Student: A glutamate sits on a loop of our target, a Crp/Fnr family transcriptional regulator from Hyphomicrobiales, beside strands bearing hydrophobic side chains.

The target sequence is: MGYSPVEASCHSGRFRNMIAIMFSDLAPLLKGLDRRHLGFQPGETVFRQGDPVRYIFMVTGGAIDLVRHQASGASLVLQHAGPGTMLAEASIDSPTYHCAAVAVSSSTAWAVSKREFLNRLAQNPTLGLALIRHFAHELQNARFHAEILSMKTVAERLDAWIAWRGPPPSKGQWVRLAAELSVSPESLYREIAKRN

The starting nanobody is: QVQLVESGGALVQPGGSLRLSCAASGFTFSDVWMRWYRQAPGKEREWVAGINLFLGTISYEDSVKGRFTISRDDARNTVYLQMNSLKPEDTAVYYCAKPDVSTDTIQPFYWGQGTQVTVSS

This is the structural model for those sequences.
Amino acid sequence: MGYSPVEASCHSGRFRNMIAIMFSDLAPLLKGLDRRHLGFQPGETVFRQGDPVRYIFMVTGGAIDLVRHQASGASLVLQHAGPGTMLAEASIDSPTYHCAAVAVSSSTAWAVSKREFLNRLAQNPTLGLALIRHFAHELQNARFHAEILSMKTVAERLDAWIAWRGPPPSKGQWVRLAAELSVSPESLYREIAKRN
Amino acid sequence: QVQLVESGGALVQPGGSLRLSCAASGFTFSDVWMRWYRQAPGKEREWVAGINLFLGTISYEDSVKGRFTISRDDARNTVYLQMNSLKPEDTAVYYCAKPDVSTDTIQPFYWGQGTQVTVSS
């Protein structure tokens, strides 16, 4: 399932059905492009930070993490990407990948040639509009996440999230919600309990 | 007919080096993962390293990072595993493997017969 860490220059994760809706808008427009369906075992690399951008990816199964290697030597997981997530589309106008992608479970993805994708984009205004809508949503999500992080309390962050996204999801999704709010699951559980 | 043939296994002293080869035939050598696995006595096979021949990406299991290097020779349809700084715990039969992309892109389906590596102190 989709997961939520925010990336500085990489595509941020989103909950669930929002990602699937955006993916389903784009996937039909990529039909017929030269592409490969690839499988990855846990620990296998999809792309490395700094490598030339030759492909963009569309996750079809499992989970792939976007990872930034920081100057401190630490590695930061920016996004936990599940089925329906597009990877490396944020690097489409860059010569190199801005982060790495690594499978954390048995995973599958389409690898689509950057050159073929750009050629289709130049010839199909509908694809261009779909991509603009995709980036606009991701920008809004990144800005919203930055707003959440500026708030000091779990209650403030949850209120803002509810105002933006609607009622909190079911209990099975609360670990992901806590990650999106950048709070501990225990803190979120306590806050939700107060409101019952 | 898909065939994978490993070679290069030998007895070496700790700290030594070996290069294993996996000669491949019967498929297009540019569009699959090729993976090395090993099986120590009494243990299950474990993944060691992989190279995606389409993407060009390479991955290693943590215990071999910095010591093992996987590479390819497209002219010979061969994948290599250069093993340096060998330790007794590297003793195993080493297998190369590939998936059957028509049914499963992840799970190894075709295996070589293996080559024995022994690191003896």
């Amino acid at each position: 399932m989709g997961y939520s860490p925010v990336e500085a220059s990489c595509h941020s994760g989103r909950f669930r059905n929002m990602i699937a809706i955006m993916f389903s808008d784009l996937a039909p427009l990529l039909k017929g492009l030269d592409r490969r369906h690839l499988g990855f075992q846990p620990g296998e690399t999809v792309f490395r930070q700094g490598d030339p951008v030759r492909y963009i990816f569309m996750v079809t199964g499992g989970a792939i993490d976007l990872v930034r290697h920081q100057a401190s030597g630490a590695s930061l997981v920016l996004q936990h990407a599940g089925p329906g997530t597009m990877l490396a589309e944020a690097s489409i106008d860059s010569p190199t990948y801005h982060c790495a992608a690594v499978a954390v479970s048995s995973s599958t993805a389409w690898a689509v040639s950057k050159r073929e994708f750009l050629n289709r984009l130049a010839q199909n205004p509908t694809l261009g509009l779909a991509l603009i809508r995709h980036f606009a949503h991701e920008l809004q999500n990144a800005r919203f996440h930055a707003e959440i992080l500026s708030m000091k309390t779990v209650a403030e962050r949850l209120d803002a999230w509810i105002a933006w996204r609607g009622p909190p999801p079911s209990k099975g999704q609360w670990v992901r919600l806590a990650a999106e709010l950048s709070v501990s699951p225990e803190s979120l559980y306590r806050e939700i309990a107060k409101r019952n | 007919q898909v065939q994978l043939v490993e070679s290069g296994g030998a007895l070496v002293q700790p700290g030594g080096s070996l290069r294993l080869s996996c000669a491949a035939s019967g498929f297009t050598f540019s569009d699959v993962w090729m993976r090395w696995y090993r099986q120590a006595p009494g243990k299950e096979r474990e993944w060691v390293a992989g190279i995606n021949l389409f993407l060009g990406t390479i991955s290693y299991e943590d215990s071999v990072k910095g010591r093992f290097t996987i590479s390819r020779d497209d002219a010979r349809n061969t994948v290599y595993l250069q093993m340096n700084s060998l330790k007794p715990e590297d003793t195993a039969v080493y297998y190369c493997a590939k998936p059957d992309v028509s049914t499963d892109t992840i799970q190894p389906f075709y295996w070589g017969q293996g080559t024995q590596v022994t690191v003896s102190s």

How do they meet?

Tutor: Every structure and outcome here is a computed prediction, with no laboratory measurement behind it. Numbering runs sequentially along each chain, without an antibody scheme. That glutamate, target E44, forms a salt bridge with binder R35. Binder F54 and L55, in CDR2, cover the hydrophobic patch around target L38 and Y55, while CDR3 lies along target G39.

Student: Binder W33, in CDR1, hydrogen-bonds to the target's G39 backbone and rests against F40 and E44. Is W33K predicted to be an improvement?

Tutor: No, a large step backward, with no reliable binding pose. Lysine may place an unwelcome positive charge beside binder R35.

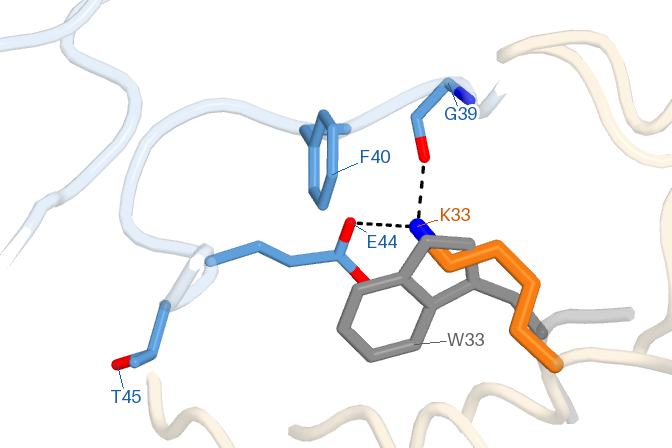
W33K near target G39, F40, E44 and T45, with the old side chain gray, the new one orange and the target's residues blue. Throughout, dashed lines are the polar contacts of just the one model drawn; the text goes by what most predictions agree on, which may be fewer bonds.

Student: Binder R35 contacts target G39, Q41 and E44; L55 sits among target L38, F40, Y55 and F57; and S59 meets target E44 and hydrogen-bonds to T45. Does R35H/L55S/S59N hold the target more firmly?

Tutor: No, far less firmly in the prediction, which cannot place this candidate with confidence. Losing a salt bridge and hydrophobic cover could explain it, but the swaps cannot be judged separately.

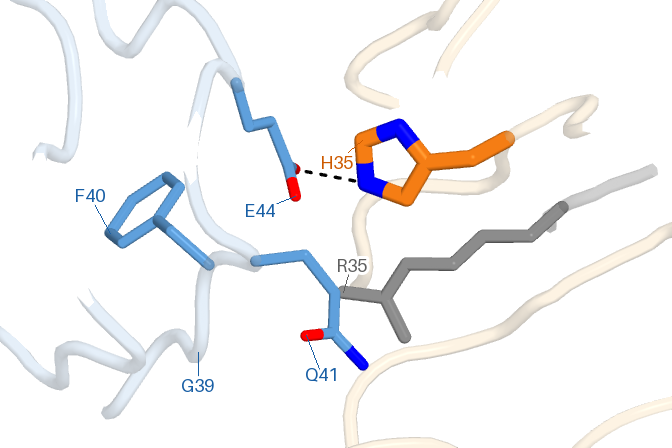
R35H near target G39, F40, Q41 and E44.

Student: Would L55M alone, in that same hydrophobic patch, make the binder better?

Tutor: Probably not; it looks far worse, and no convincing pose emerges. Methionine is also hydrophobic, so the patch may need leucine's compact, branched shape.

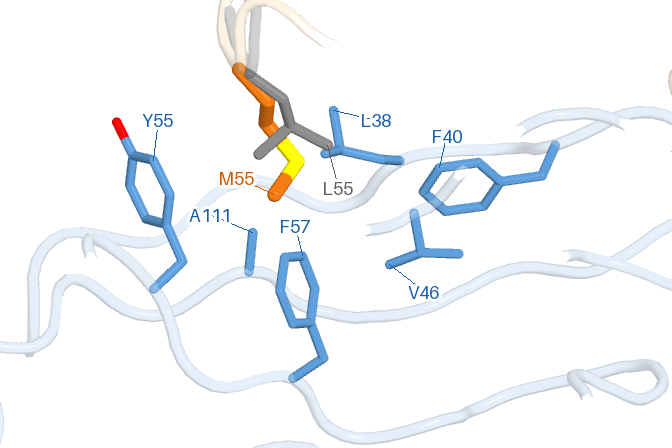
L55M among target L38, F40, Y55 and F57.

Student: Binder T57 hydrogen-bonds to the target's T45 backbone, and binder P108 grazes target Q41. With the earlier lysine swap included, is W33K/T57Y/P108T an improvement?

Tutor: No, a large predicted step backward, with the placement uncertain. W33K does that alone, so we learn little about its companions.

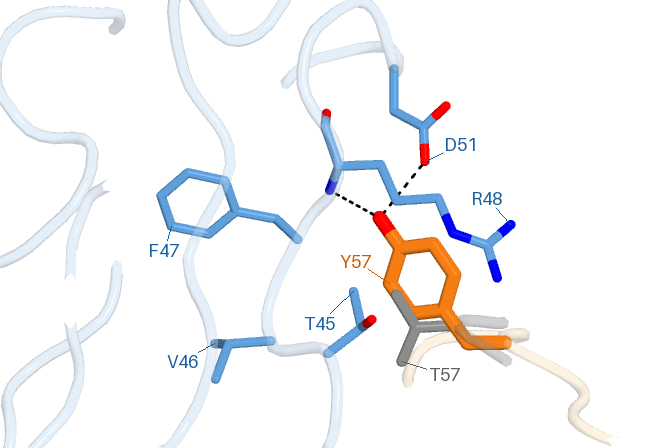
T57Y near target T45, V46, F47 and R48.

Student: Does P108F, replacing just that proline beside target Q41, give a firmer hold?

Tutor: No, the modelled hold is far weaker, with no dependable pose. So light a contact hardly explains this; perhaps proline shapes CDR3.

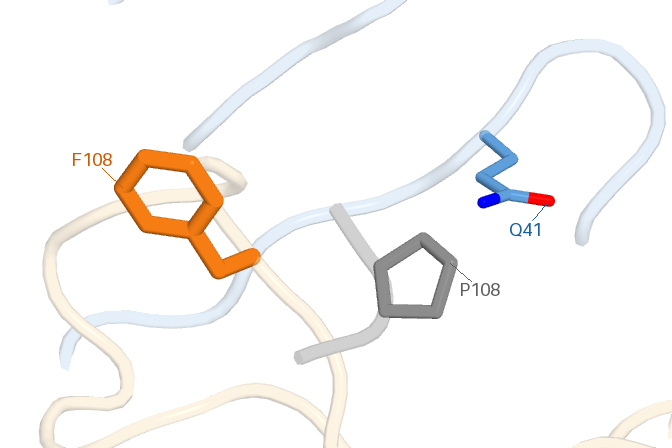
P108F beside target Q41.

Student: Binder T105, in CDR3, leans on target L38 and hydrogen-bonds to the G39 backbone. Would T105G make the binder better?

Tutor: Probably, yes, and it becomes the baseline. Glycine only brushes target G39, so added contact is not the explanation. Its flexibility may let the loop settle with less strain.

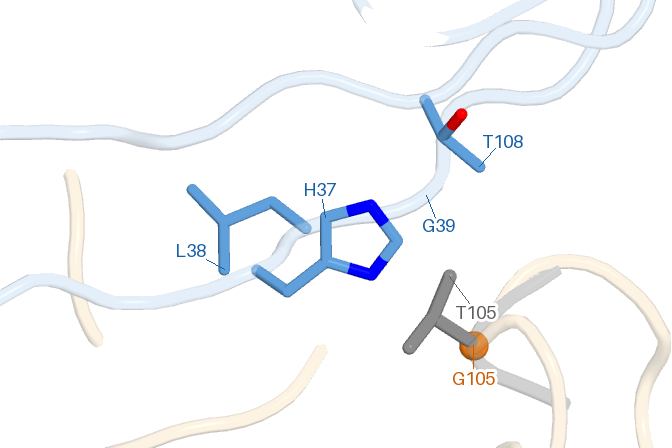
T105G near target H37, L38, G39 and T108.

Student: Binder I58, in CDR2, just reaches target T45. Is I58T predicted to improve on the baseline?

Tutor: Yes, an improvement, and it is carried forward. Threonine lightly touches target T45 and R48. A smaller, polar residue may suit this polar edge, though such faint contacts leave the cause unclear.

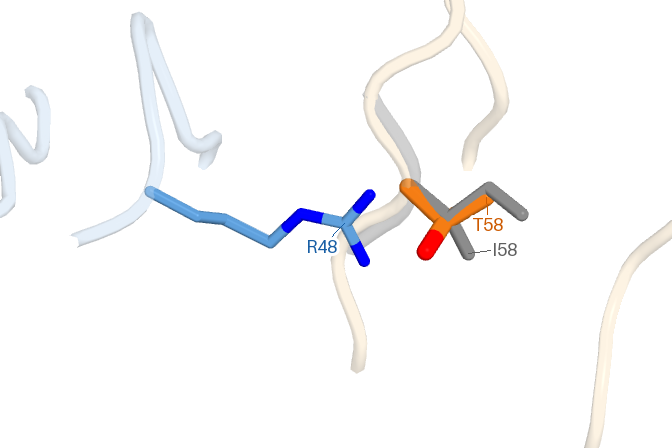
I58T beside target R48.

Student: Binder V32 in CDR1 and F109 in CDR3 have no lasting target contact, while W33 lies against target G39, F40 and E44. Does V32A/W33I/F109Y bind more firmly?

Tutor: Yes, more firmly as modelled, and all three join the baseline. Binder A32 and Y109 stay off the target, and I33 skims target G39. Binder R35 gains packing against target E44, and the binder's G56 backbone hydrogen-bonds to target R48, though binder S59 loses a bond to target T45. A smaller residue at 33 may let the surfaces settle together, but no single swap can take the credit.

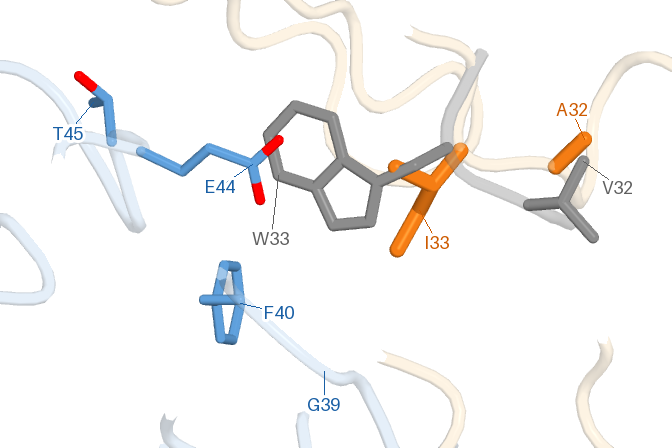
W33I and V32A with target G39, F40, E44 and T45.

Student: Binder T103, in CDR3, makes no consistent contact. Would T103P make the binder better?

Tutor: Probably not; it looks far worse. Proline grazes target H37, and binder V101 now meets target H37 and L38. However, binder I106 leaves target S106 and T108, and the bond to target R48 goes. Proline's rigidity may redirect the loop.

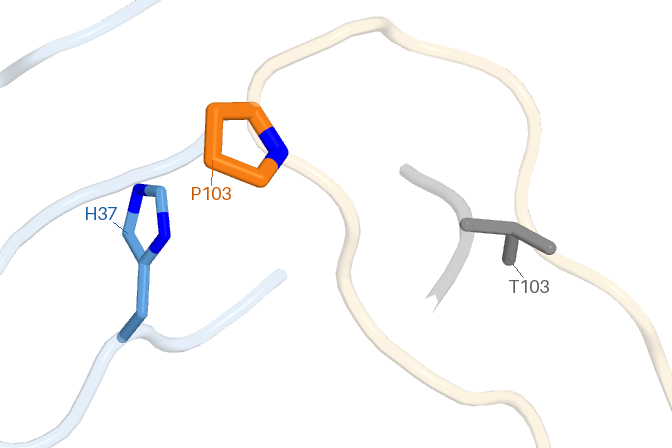
T103P beside target H37.

Student: Binder T58 brushes target T45 and R48. In CDR3, P99 has no stable contact, and I106 nestles against target G39, Q41, S106 and T108. Is T58I/P99L/I106K an improvement?

Tutor: No, a large predicted step backward. Binder L99 reaches target G39, and other contacts appear nearby, but K106 disengages and hydrogen bonds to target Q41 and R48 vanish. Losing isoleucine's packing probably hurts, although this candidate also undoes the helpful I58T.

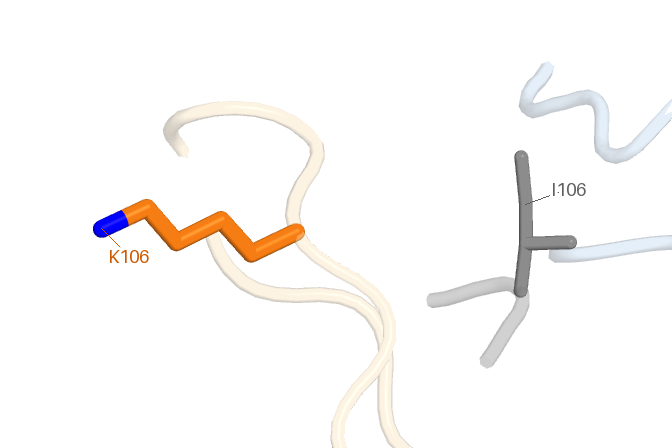
I106K in the binder, with the old design laid onto the new pose.

Student: Binder R35 lies against target Q41 and pairs with E44. Does R35Q hold the target more firmly?

Tutor: No, far less firmly by prediction, with no trustworthy pose. Glutamine can hydrogen-bond, but lacks the charge and reach that target E44 appears to need.

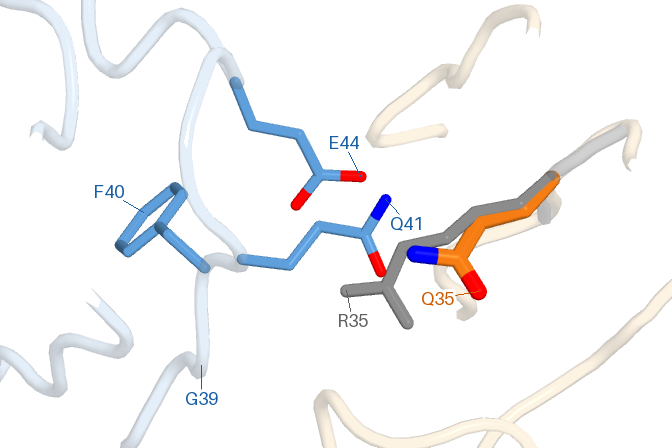
R35Q near target G39, F40, Q41 and E44.

Student: Would I106G, removing the side chain that meets target G39, Q41, S106 and T108, make the binder better?

Tutor: Probably not; it looks worse. Glycine keeps no steady contact, and binder R35 loses its packing against target E44. Isoleucine's bulk seems to anchor CDR3.

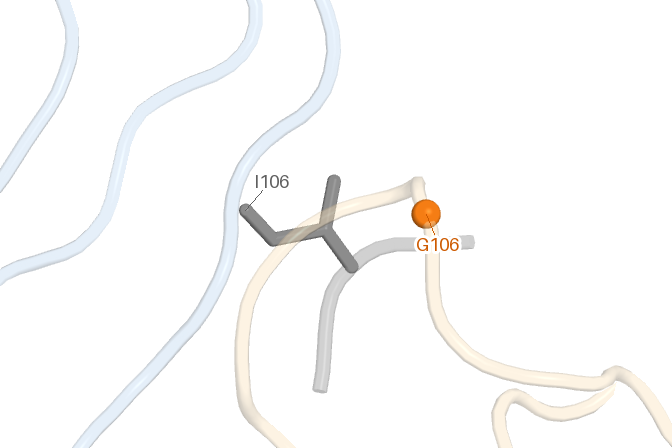
I106G in the binder, with the old design laid onto the new pose.

Student: Binder I33 only skims target G39. Is I33D predicted to be an improvement?

Tutor: No, roughly equal, so isoleucine stays. Aspartate sits near the like charge of target E44, and binder R35 loses packing there, while binder S59 regains its bond to target T45. These effects may cancel.

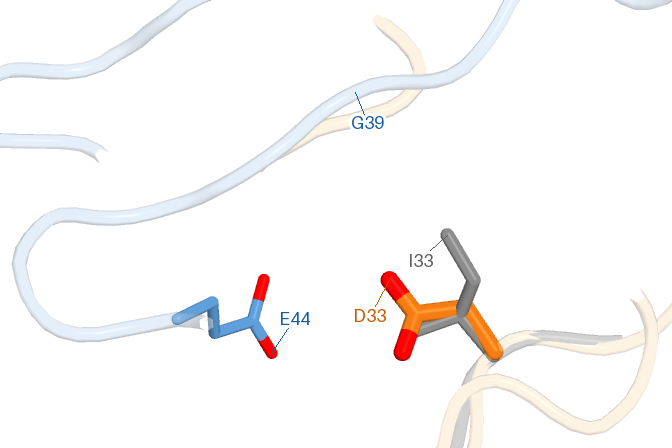
I33D near target G39 and E44.

Student: Binder F54 rests on target R36, L38 and Y55. Does F54W bind more firmly?

Tutor: No, less firmly as computed. Tryptophan keeps those partners and adds target A111, but binder T57 loses its packing and hydrogen bond with target T45. The larger ring may nudge CDR2 out of position.

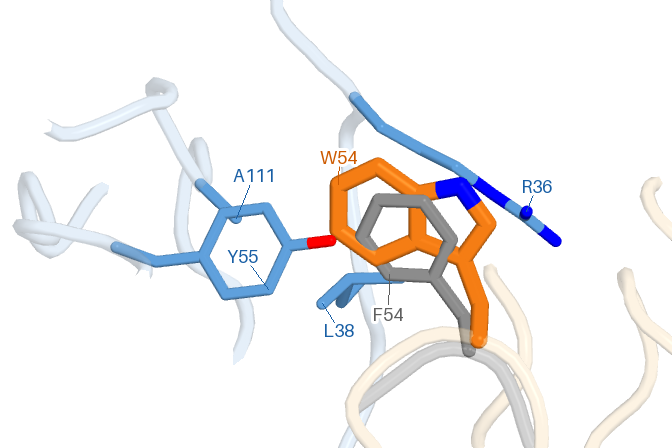
F54W among target R36, L38, Y55 and A111.

Student: Would R35K, at the salt bridge with target E44, make the binder better?

Tutor: Probably not; it looks far worse, and the candidate finds no convincing placement. Positive charge alone seems insufficient. Arginine's longer reach and flat, hydrogen-bonding tip probably matter too.

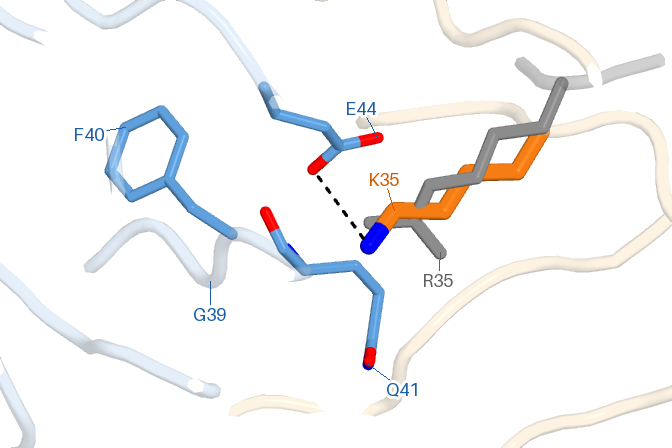
R35K near target G39, F40, Q41 and E44.

Student: Is binder I106S, putting a hydroxyl where isoleucine meets target G39, Q41, S106 and T108, an improvement?

Tutor: No, a predicted step backward. Serine makes no lasting contact, although binder Y109 gains a hydrogen bond to target Q41. Like glycine, serine is probably too small to fill the space.

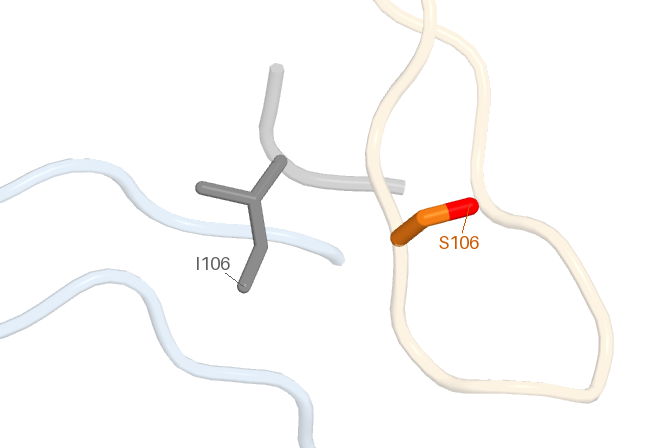
I106S in the binder, with the old design laid onto the new pose.

Student: Binder D31, in CDR1, forms a salt bridge with target R36, as R35 does with target E44, and binder G105 brushes target G39. Does D31Y/R35I/G105H bind more firmly?

Tutor: No, the expected hold is far weaker, with no reliable pose. Removing both salt bridges is a plausible cause, though histidine could also crowd CDR3.

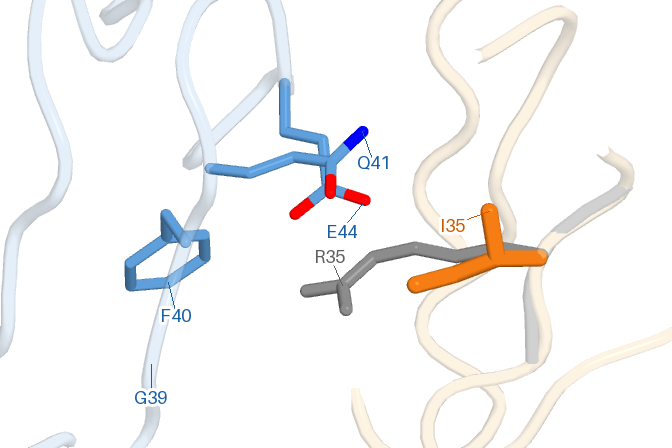
R35I near target G39, F40, Q41 and E44.

Student: Which candidate comes out best overall?

Tutor: The one carrying V32A/W33I/I58T/T105G/F109Y. It is predicted to be far better than the start, with moderate confidence in its interface.

Its sequence is: QVQLVESGGALVQPGGSLRLSCAASGFTFSDAIMRWYRQAPGKEREWVAGINLFLGTTSYEDSVKGRFTISRDDARNTVYLQMNSLKPEDTAVYYCAKPDVSTDGIQPYYWGQGTQVTVSS

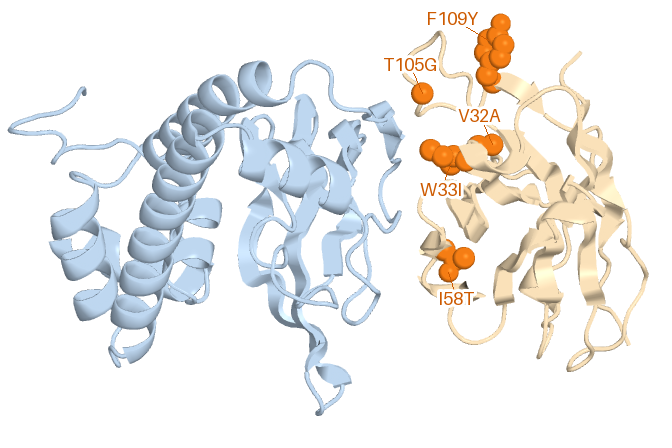
The final complex, with the target pale blue, the binder pale orange and side chains that differ from the start as orange spheres.

Student: What does this target want from a binder?

Tutor: The predictions favor arginine at binder 35 facing target E44, phenylalanine at 54 and leucine at 55 on the hydrophobic patch, and isoleucine at 106 against target G39, Q41, S106 and T108. Around them, binder D31 pairs with target R36, framework Y37 and W47 meet target Q41, and binder G56, T57 and S59 hydrogen-bond to target R48 or the T45 backbone, though no swap isolates these supporting contacts.

They also favor glycine at binder 105 and threonine at 58, while position 33 accepts isoleucine or aspartate. They argue against lysine at 33, any of the tested replacements for R35, a larger ring at 54, methionine at 55, a tiny residue at 106, and adding proline at 103 or removing it at 108.